The target was a Rieske domain-containing protein from Geodermatophilaceae.

Target sequence: MHPPCLSRRALLGAGGLTLTLTACGGVPSVEGAGPGDPITALADVPEEGALDIEVDGRRVLVVRTGEDAVVAWDAECPHQGCRVRALVGGGLGCPCHGSEFAPDTGDVLAGPATTGLTPLAVSVRGADVVLG

Starting nanobody, numbered sequentially along the chain: QVQLVESGGGLVQAGGSLRLSCAASGRTDNIYMMGWFRQAPGKEREFVAVVHDEDDSTDYAHSVKGRFTISRDNAKNTVYLQMNSLKPEDTAVYYCAVLTLVTATILERYWGQGTQVTVSS

Computed backbone of the complex, before any changes:
């Protein structure tokens, strides 16, 4: 027996953005986000670890660096393109070959990757994390 | 929650062989990959070999490809590294690693205590 999948669409009150939440192993996603548009609520970014979201088909890790400060990374591992995820206890890890990256700088902590993660420009605006 | 015990290290002449093993115990039902890393004195820990749980696919560092072979037992709780044609540059502490999927978006990594491999010329 398979549990039912739950998918809800919510319209954000600013800018007409569509937020799609998928419960079947997916992550929150946002479509049509340009510079200045919200991609997630700041409250959803955990104090430790990372928030895993999708922005226009691109998997993104959002990391808290302070009370009102975040950074974001393209989750594509530079070694062979596997999806990087948060590690328990800190750091970001690639499940395919075990590369590790610093959550605050994206720098390689352990190979086989030899280059760091690609940044996505974000900032905090009020209660939101926005592009650009 | 996962304990890893390596064995099989030792001193060997260049050109020789060793077989490392790593037994995983505890909560092993969510293992995503098992693998080997190594750290020579004064150097960073580096990837050696990996096997993935879903399909038993393997991959290797370029420096060991063709000489080293990773495999697992039938129960998938013990991983092996067959190391042939050993060179002095293979001298290092070899660490077993396991990566588990805690959730769809969160990983946990476990390390063994390490086993010394010394290759003399």
């Amino acid at each position: 027996m398979h549990p039912p999948c739950l998918s809800r669409r919510a319209l954000l009150g600013a800018g007409g953005l569509t937020l799609t939440l998928t419960a079947c192993g997916g992550v929150p996603s946002v479509e049509g986000a340009g510079p200045g548009d919200p991609i997630t609520a700041l409250a959803d970014v955990p104090e430790e670890g990372a928030l895993d979201i999708e922005v226009d088909g691109r998997r993104v890790l959002v990391v808290r660096t302070g009370e009102d400060a975040v950074v974001a990374w393209d989750a594509e591992c530079p070694h062979q393109g596997c999806r990087v995820r948060a590690l328990v206890g800190g750091g970001l890890g690639c499940p395919c070959h075990g590369s590790e990256f610093a959550p605050d700088t994206g720098d390689v902590l352990a190979g086989p990757a030899t280059t760091g993660l690609t940044p996505l420009a974000v900032s905090v605006r009020g209660a939101d994390v926005v592009l650009g | 929650q996962v304990q890893l015990v390596e064995s099989g290290g030792g001193l060997v002449q260049a050109g020789g062989s060793l077989r490392l093993s790593c037994a995983a115990s505890g909560r092993t039902d969510n293992i995503y990959m098992m693998g080997w890393f190594r750290q020579a004195p004064g150097k960073e820990r580096e990837f050696v070999a990996v096997v993935h749980d879903e399909d038993d696919s393997t991959d290797y560092a370029h420096s060991v490809k063709g000489r080293f072979t990773i495999s697992r037992d039938n129960a998938k709780n013990t991983v092996y590294l067959q190391m042939n044609s050993l060179k002095p540059e293979d001298t290092a502490v070899y660490y077993c690693a396991v990566l588990t999927l805690v959730t769809a978006t969160i990983l946990e990594r476990y390390w063994g205590q390490g086993t010394q491999v010394t290759v003399s010329s």

Every structure and outcome here was computed, and none was measured in an assay.

The first variant, H52S/R109Q, was predicted to bind far more loosely than the starting design. The binder's His52, in CDR2, had hydrogen-bonded to the backbone of target Cys96. Its Arg109, in CDR3, had bonded to the backbone of target Gly98 and formed a salt bridge with target Glu100. The shorter, neutral replacements hardly reached the target, and the start remained the running best.

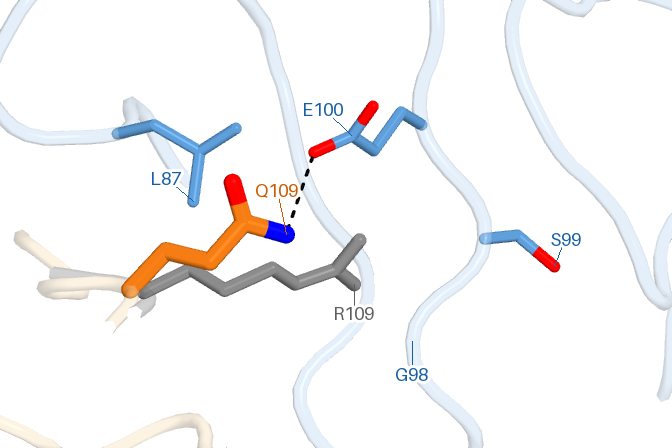
R109Q beside target Gly98 and Glu100, with the old side chain in gray, the new one in orange and target residues in blue. The close-ups each come from a single predicted structure, whose polar contacts are dashed; the text follows the consensus of the predictions, so the two can differ.

With I106V/L107V in place in CDR3, predicted binding fell. The binder's Val106 settled against target Ala86. Its Val107 kept the backbone hydrogen bonds to target Ala86 and Val88, but traded contact with target Gly93 and Pro95 for Leu87. Neither mutation could be singled out as the cause.

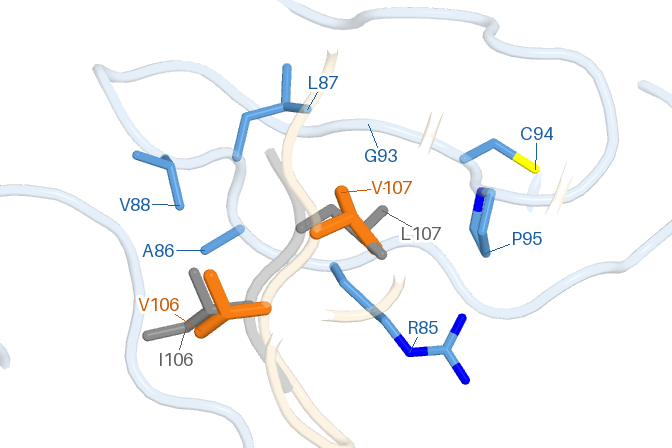
I106V/L107V beside target Arg85 to Val88 and Gly93 to Pro95.

After T105V/E108T, the modelled binder held the target more loosely than the running best did. These CDR3 positions still rested against target Asp52 and Val88, respectively, despite losing a hydroxyl at one and a charge at the other. The contacts did not explain the decline.

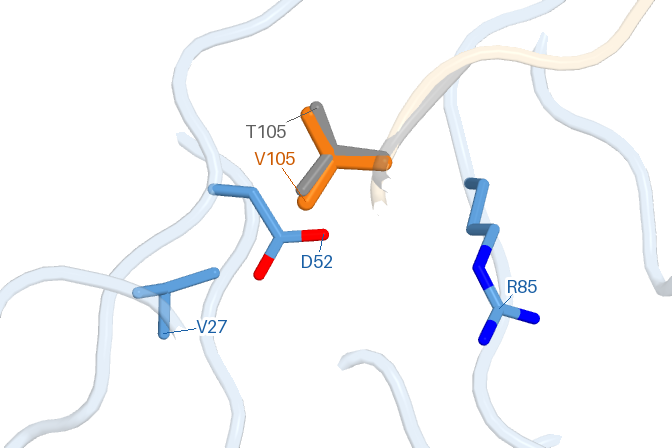
T105V beside target Val27, Asp52 and Arg85.

Relative to the running best, L99M/L107V made the predicted interaction stronger, and both CDR3 mutations were carried forward. The binder's Met99 lay against target Pro95 as leucine had, while its Val107 kept the old contacts and added target Leu87. Binder Tyr32, Val50 and Asp59 also gained contacts. Since L107V had already appeared in a weaker variant, its value may have depended on its partner, with flexible methionine perhaps letting the loop settle better.

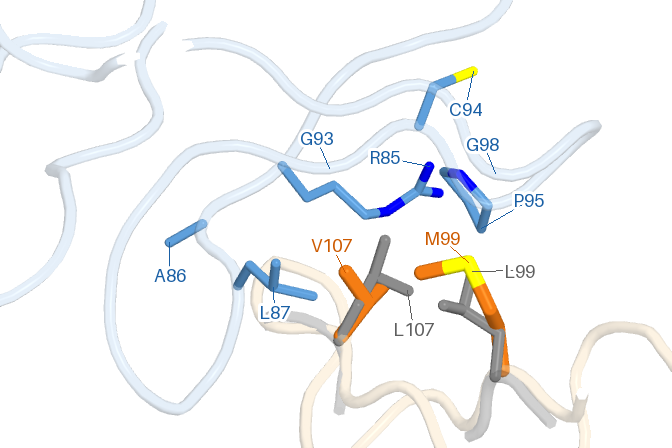
L99M/L107V beside target Leu87, Gly93, Pro95 and Gly98.

Y32K/R109L came out as probably looser than the running best. In CDR1, the binder's Tyr32 had leaned on target Pro95 and Cys96, whereas lysine brought a positive charge near target Arg85. Binder Leu109 still touched target Glu100 but could not form a salt bridge. Added repulsion and lost attraction could both have contributed.

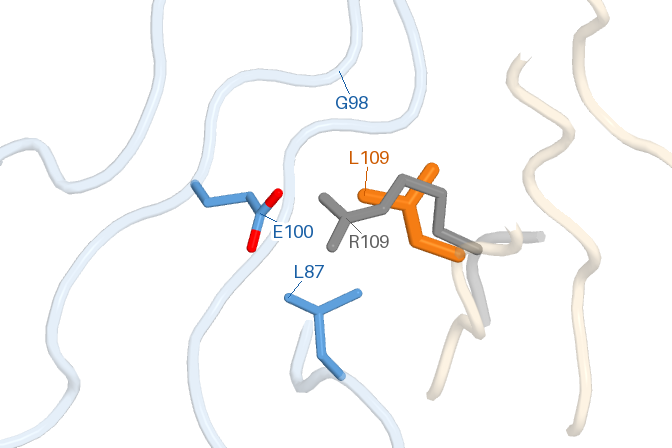
R109L beside target Leu87, Gly98 and Glu100.

With D59R/V107P in place, predicted binding fell sharply. The binder's Asp59, in CDR2, had hydrogen-bonded to target Gln80 and His97, and its Val107 had paired with the backbone of target Ala86 and Val88. The variant could not be placed reliably, so its contacts were unknown. Proline lacks a backbone NH and may have disrupted that pairing, while arginine reversed the charge at position 59.

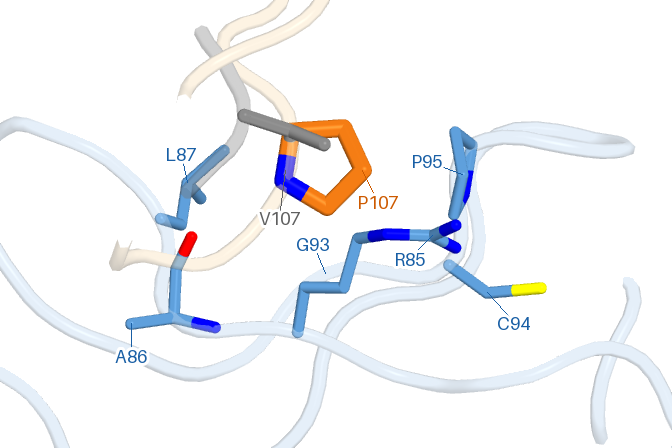
V107P laid onto the earlier design's pose, beside target Arg85, Ala86, Leu87 and Pro95.

After M33N/A104D, the binder was expected to hold on more tightly, and this variant became the running best. In CDR1, the binder's Met33 had rested on target His97; asparagine kept that contact, reached target Cys96 and hydrogen-bonded to the backbone of target Pro95. In CDR3, binder Ala104 had offered only a backbone hydrogen bond to target Arg85, whereas aspartate formed salt bridges with target Arg83 and Arg85. Both replacements looked well matched, though their contributions could not be separated.

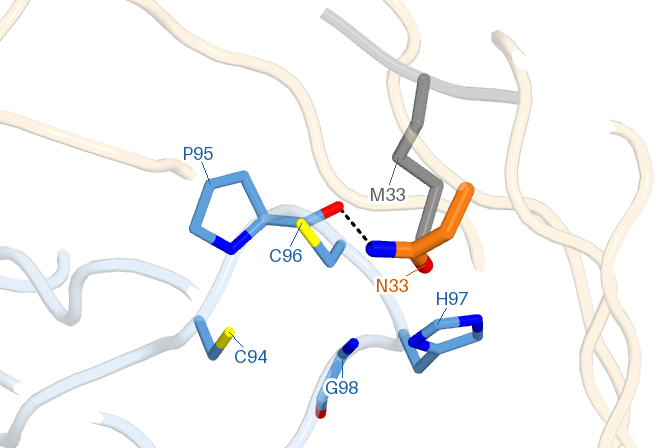
M33N beside target Pro95, Cys96 and His97.

Relative to the running best, L101E/T105D in CDR3 made the computed interaction much weaker. The binder's Glu101 turned a packing contact with target Arg85 into a salt bridge, but its Asp105 put a negative charge against target Asp52, where neutral threonine had sat. Binder Asn33 also stopped packing against target Cys96 and His97. Repulsion and rearrangement may have outweighed the new charge pair.

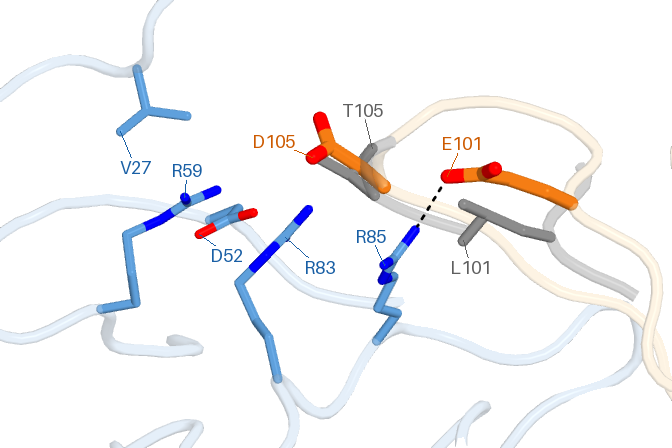
L101E/T105D beside target Asp52, Arg83 and Arg85.

The prediction flagged V107I/R109L as far looser than the running best. The binder's Ile107 kept valine's contacts and added target Cys94, but its Leu109 gave up arginine's bonds to target Gly98 and Glu100 for a nonpolar contact with target Leu87. The whole binder shifted. Extra packing apparently did not compensate for the lost polar interactions.

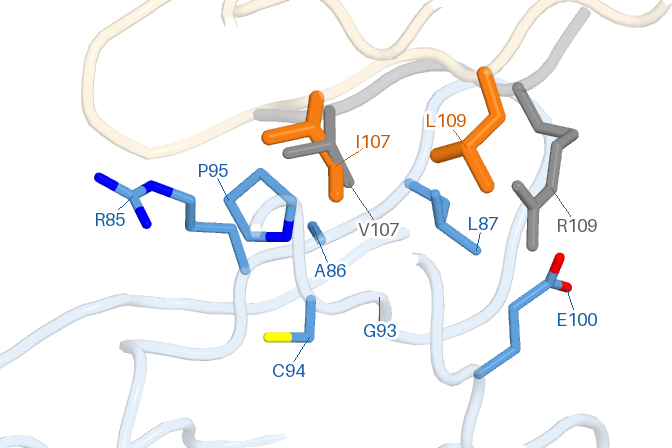
V107I/R109L beside target Leu87, Cys94 and Glu100.

With N33Y/T105A in place, predicted binding dropped steeply. The binder's Tyr33 lay against target Pro95 and Cys96 without asparagine's hydrogen bond to the backbone or its contact with target His97. Binder Ala105 still touched target Asp52 and paired with the backbone of target Ala86. Position 33 showed the clearer change, but either mutation could have mattered.

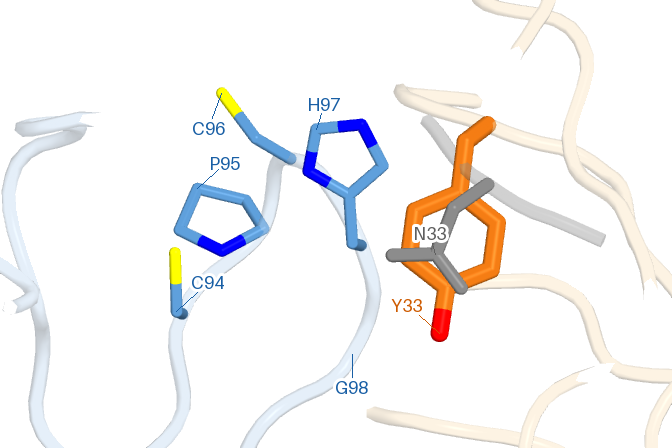
N33Y beside target Pro95, Cys96 and His97.

After D104Y/T105N, the binder was predicted to hold on far more loosely than the running best, and no trustworthy arrangement of the complex emerged. Tyrosine removed the charge that had paired binder Asp104 with target Arg83 and Arg85, a plausible cost. The effect of replacing the binder's Thr105, next to target Asp52, remained unclear.

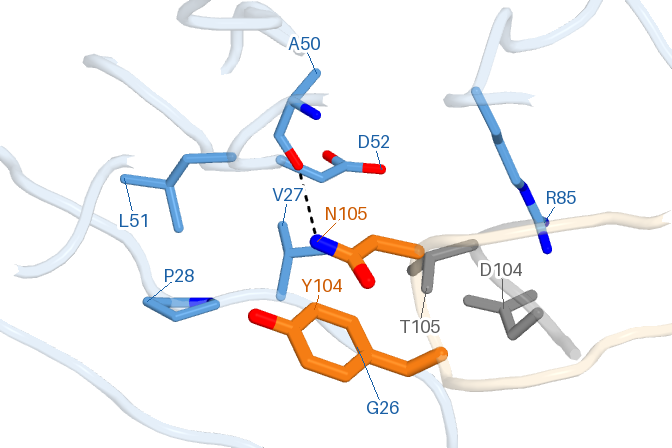
D104Y/T105N beside target Val27, Asp52 and Arg85.

Relative to the running best, H52M/R109H made the modelled interaction much weaker. The binder's Met52 kept histidine's contact with target Cys96 but lost target His97. Its His109 hydrogen-bonded to target Glu100, without arginine's salt bridge or bond to the backbone of target Gly98. Shorter and mostly neutral, histidine was probably a poor substitute there.

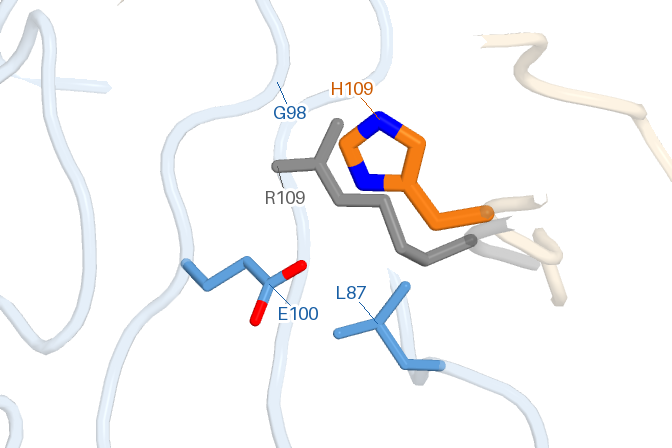
R109H beside target Leu87, Gly98 and Glu100.

T105W/V107M was also predicted to be far looser than the running best. The binder's Trp105 still met target Asp52 but lost the backbone pairing with target Ala86, and its Met107 lost contact with target Leu87 and Gly93. The binder moved on the target, suggesting that this stretch of CDR3 struggled to accommodate the added bulk.

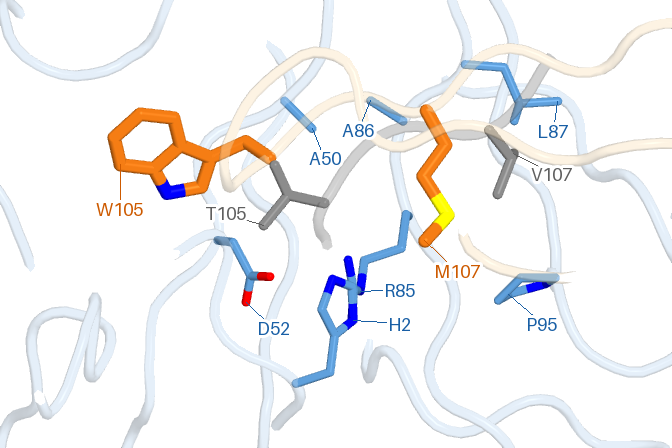
T105W/V107M beside target Asp52, Ala86, Leu87 and Pro95.

With Y32A in place, predicted binding rose, and the mutation joined the running best. The binder's Ala32 still touched target Pro95, as tyrosine had, and its Leu101 now reached that proline too. This lone mutation showed that the CDR1 ring was dispensable in the model. Removing it may have let CDR3 close in.

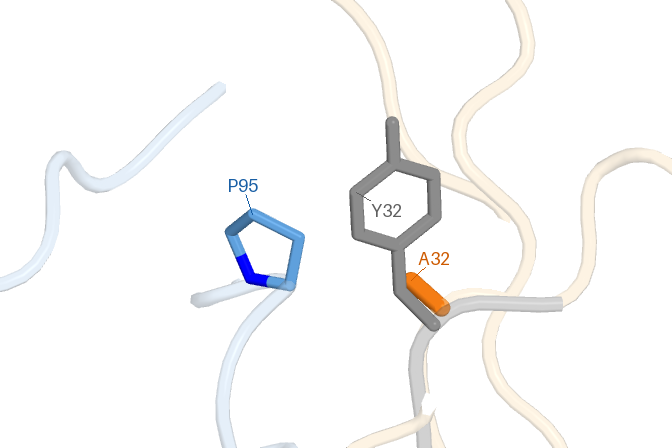
Y32A beside target Pro95.

After V107H, the binder's predicted grip was far looser than that of the running best. Its Val107 had nestled among target Arg85, Leu87, Gly93 and Pro95. The variant had no dependable placement to inspect, but a larger, polar ring probably suited this snug site poorly.

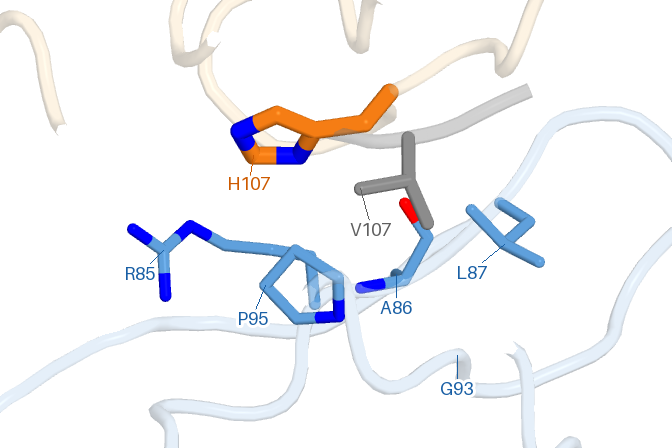
V107H beside target Arg85, Leu87, Gly93 and Pro95.

Relative to the running best, N33W/V107L made the computed interaction much weaker. The binder's Trp33 spread across target Pro95 to Gly98, hydrogen-bonding to the backbone of target Cys94 instead of Pro95. Its Leu107 kept valine's contacts, while its Met99 lost touch with target Gly93 and Gly98. The larger side chains may have displaced their neighbors.

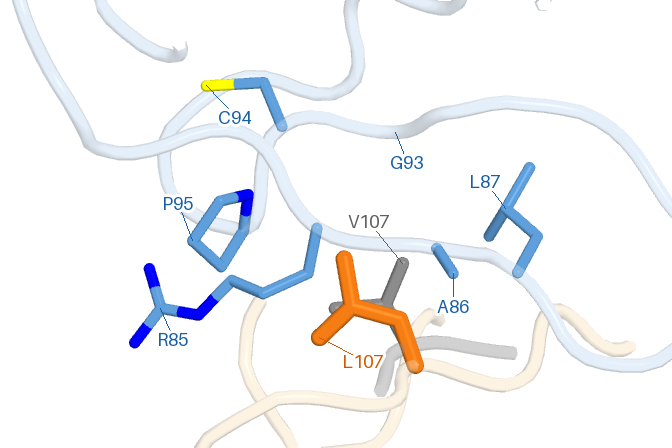
V107L beside target Arg85, Leu87, Gly93 and Pro95.

R109A came out as probably looser than the running best. The binder's Ala109 only grazed target Leu87 and Glu100, losing both the salt bridge to that glutamate and the hydrogen bond to the backbone of target Gly98. With no accompanying mutation, this was the cleanest evidence that the arginine contributed to predicted binding.

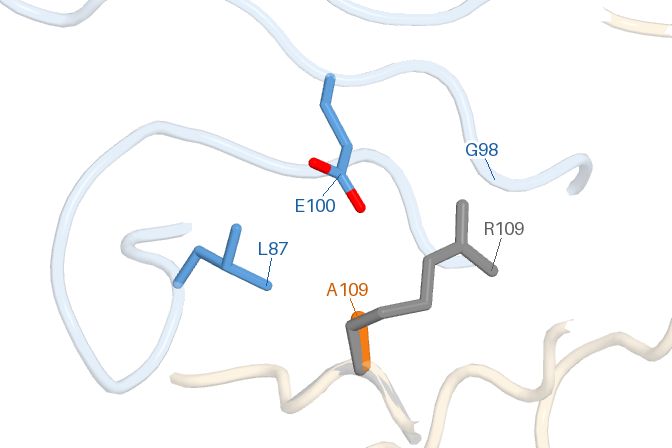
R109A beside target Leu87, Gly98 and Glu100.

The best design overall carried Y32A/M33N/L99M/A104D/L107V. It was predicted to bind far better than the starting nanobody, with a confidently modelled interface.

Final sequence: QVQLVESGGGLVQAGGSLRLSCAASGRTDNIANMGWFRQAPGKEREFVAVVHDEDDSTDYAHSVKGRFTISRDNAKNTVYLQMNSLKPEDTAVYYCAVMTLVTDTIVERYWGQGTQVTVSS

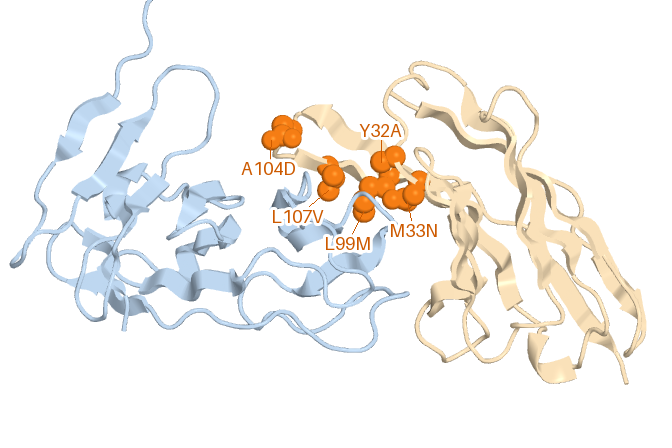
The final complex, with the target in pale blue, the binder in pale orange and the side chains that differ from the start as orange spheres.

Against this target, the predictions favored a CDR3 that paired its backbone with target Ala86 and Val88 and had complementary charges on either side. That meant an aspartate at binder position 104 for target Arg83 and Arg85, and an arginine at binder position 109 for target Glu100 and Gly98. Between them, the binder did best with threonine at 105 and a compact valine at 107, the latter together with methionine at 99.

Around target Pro95, Cys96 and His97, the predictions favored a small alanine at binder position 32, a hydrogen-bonding asparagine at 33 and the original histidine at 52. The binder's framework residues Phe37 and Phe47 covered target Ala110 to Pro112, though they were never varied.

The models argued against removing the binder's Arg109 or putting histidine at its position 107. More tentatively, since these mutations came in pairs, they disfavored proline at binder position 107, bulky aromatics at 33, 104 and 105, and like charges next to target Asp52 or Arg85.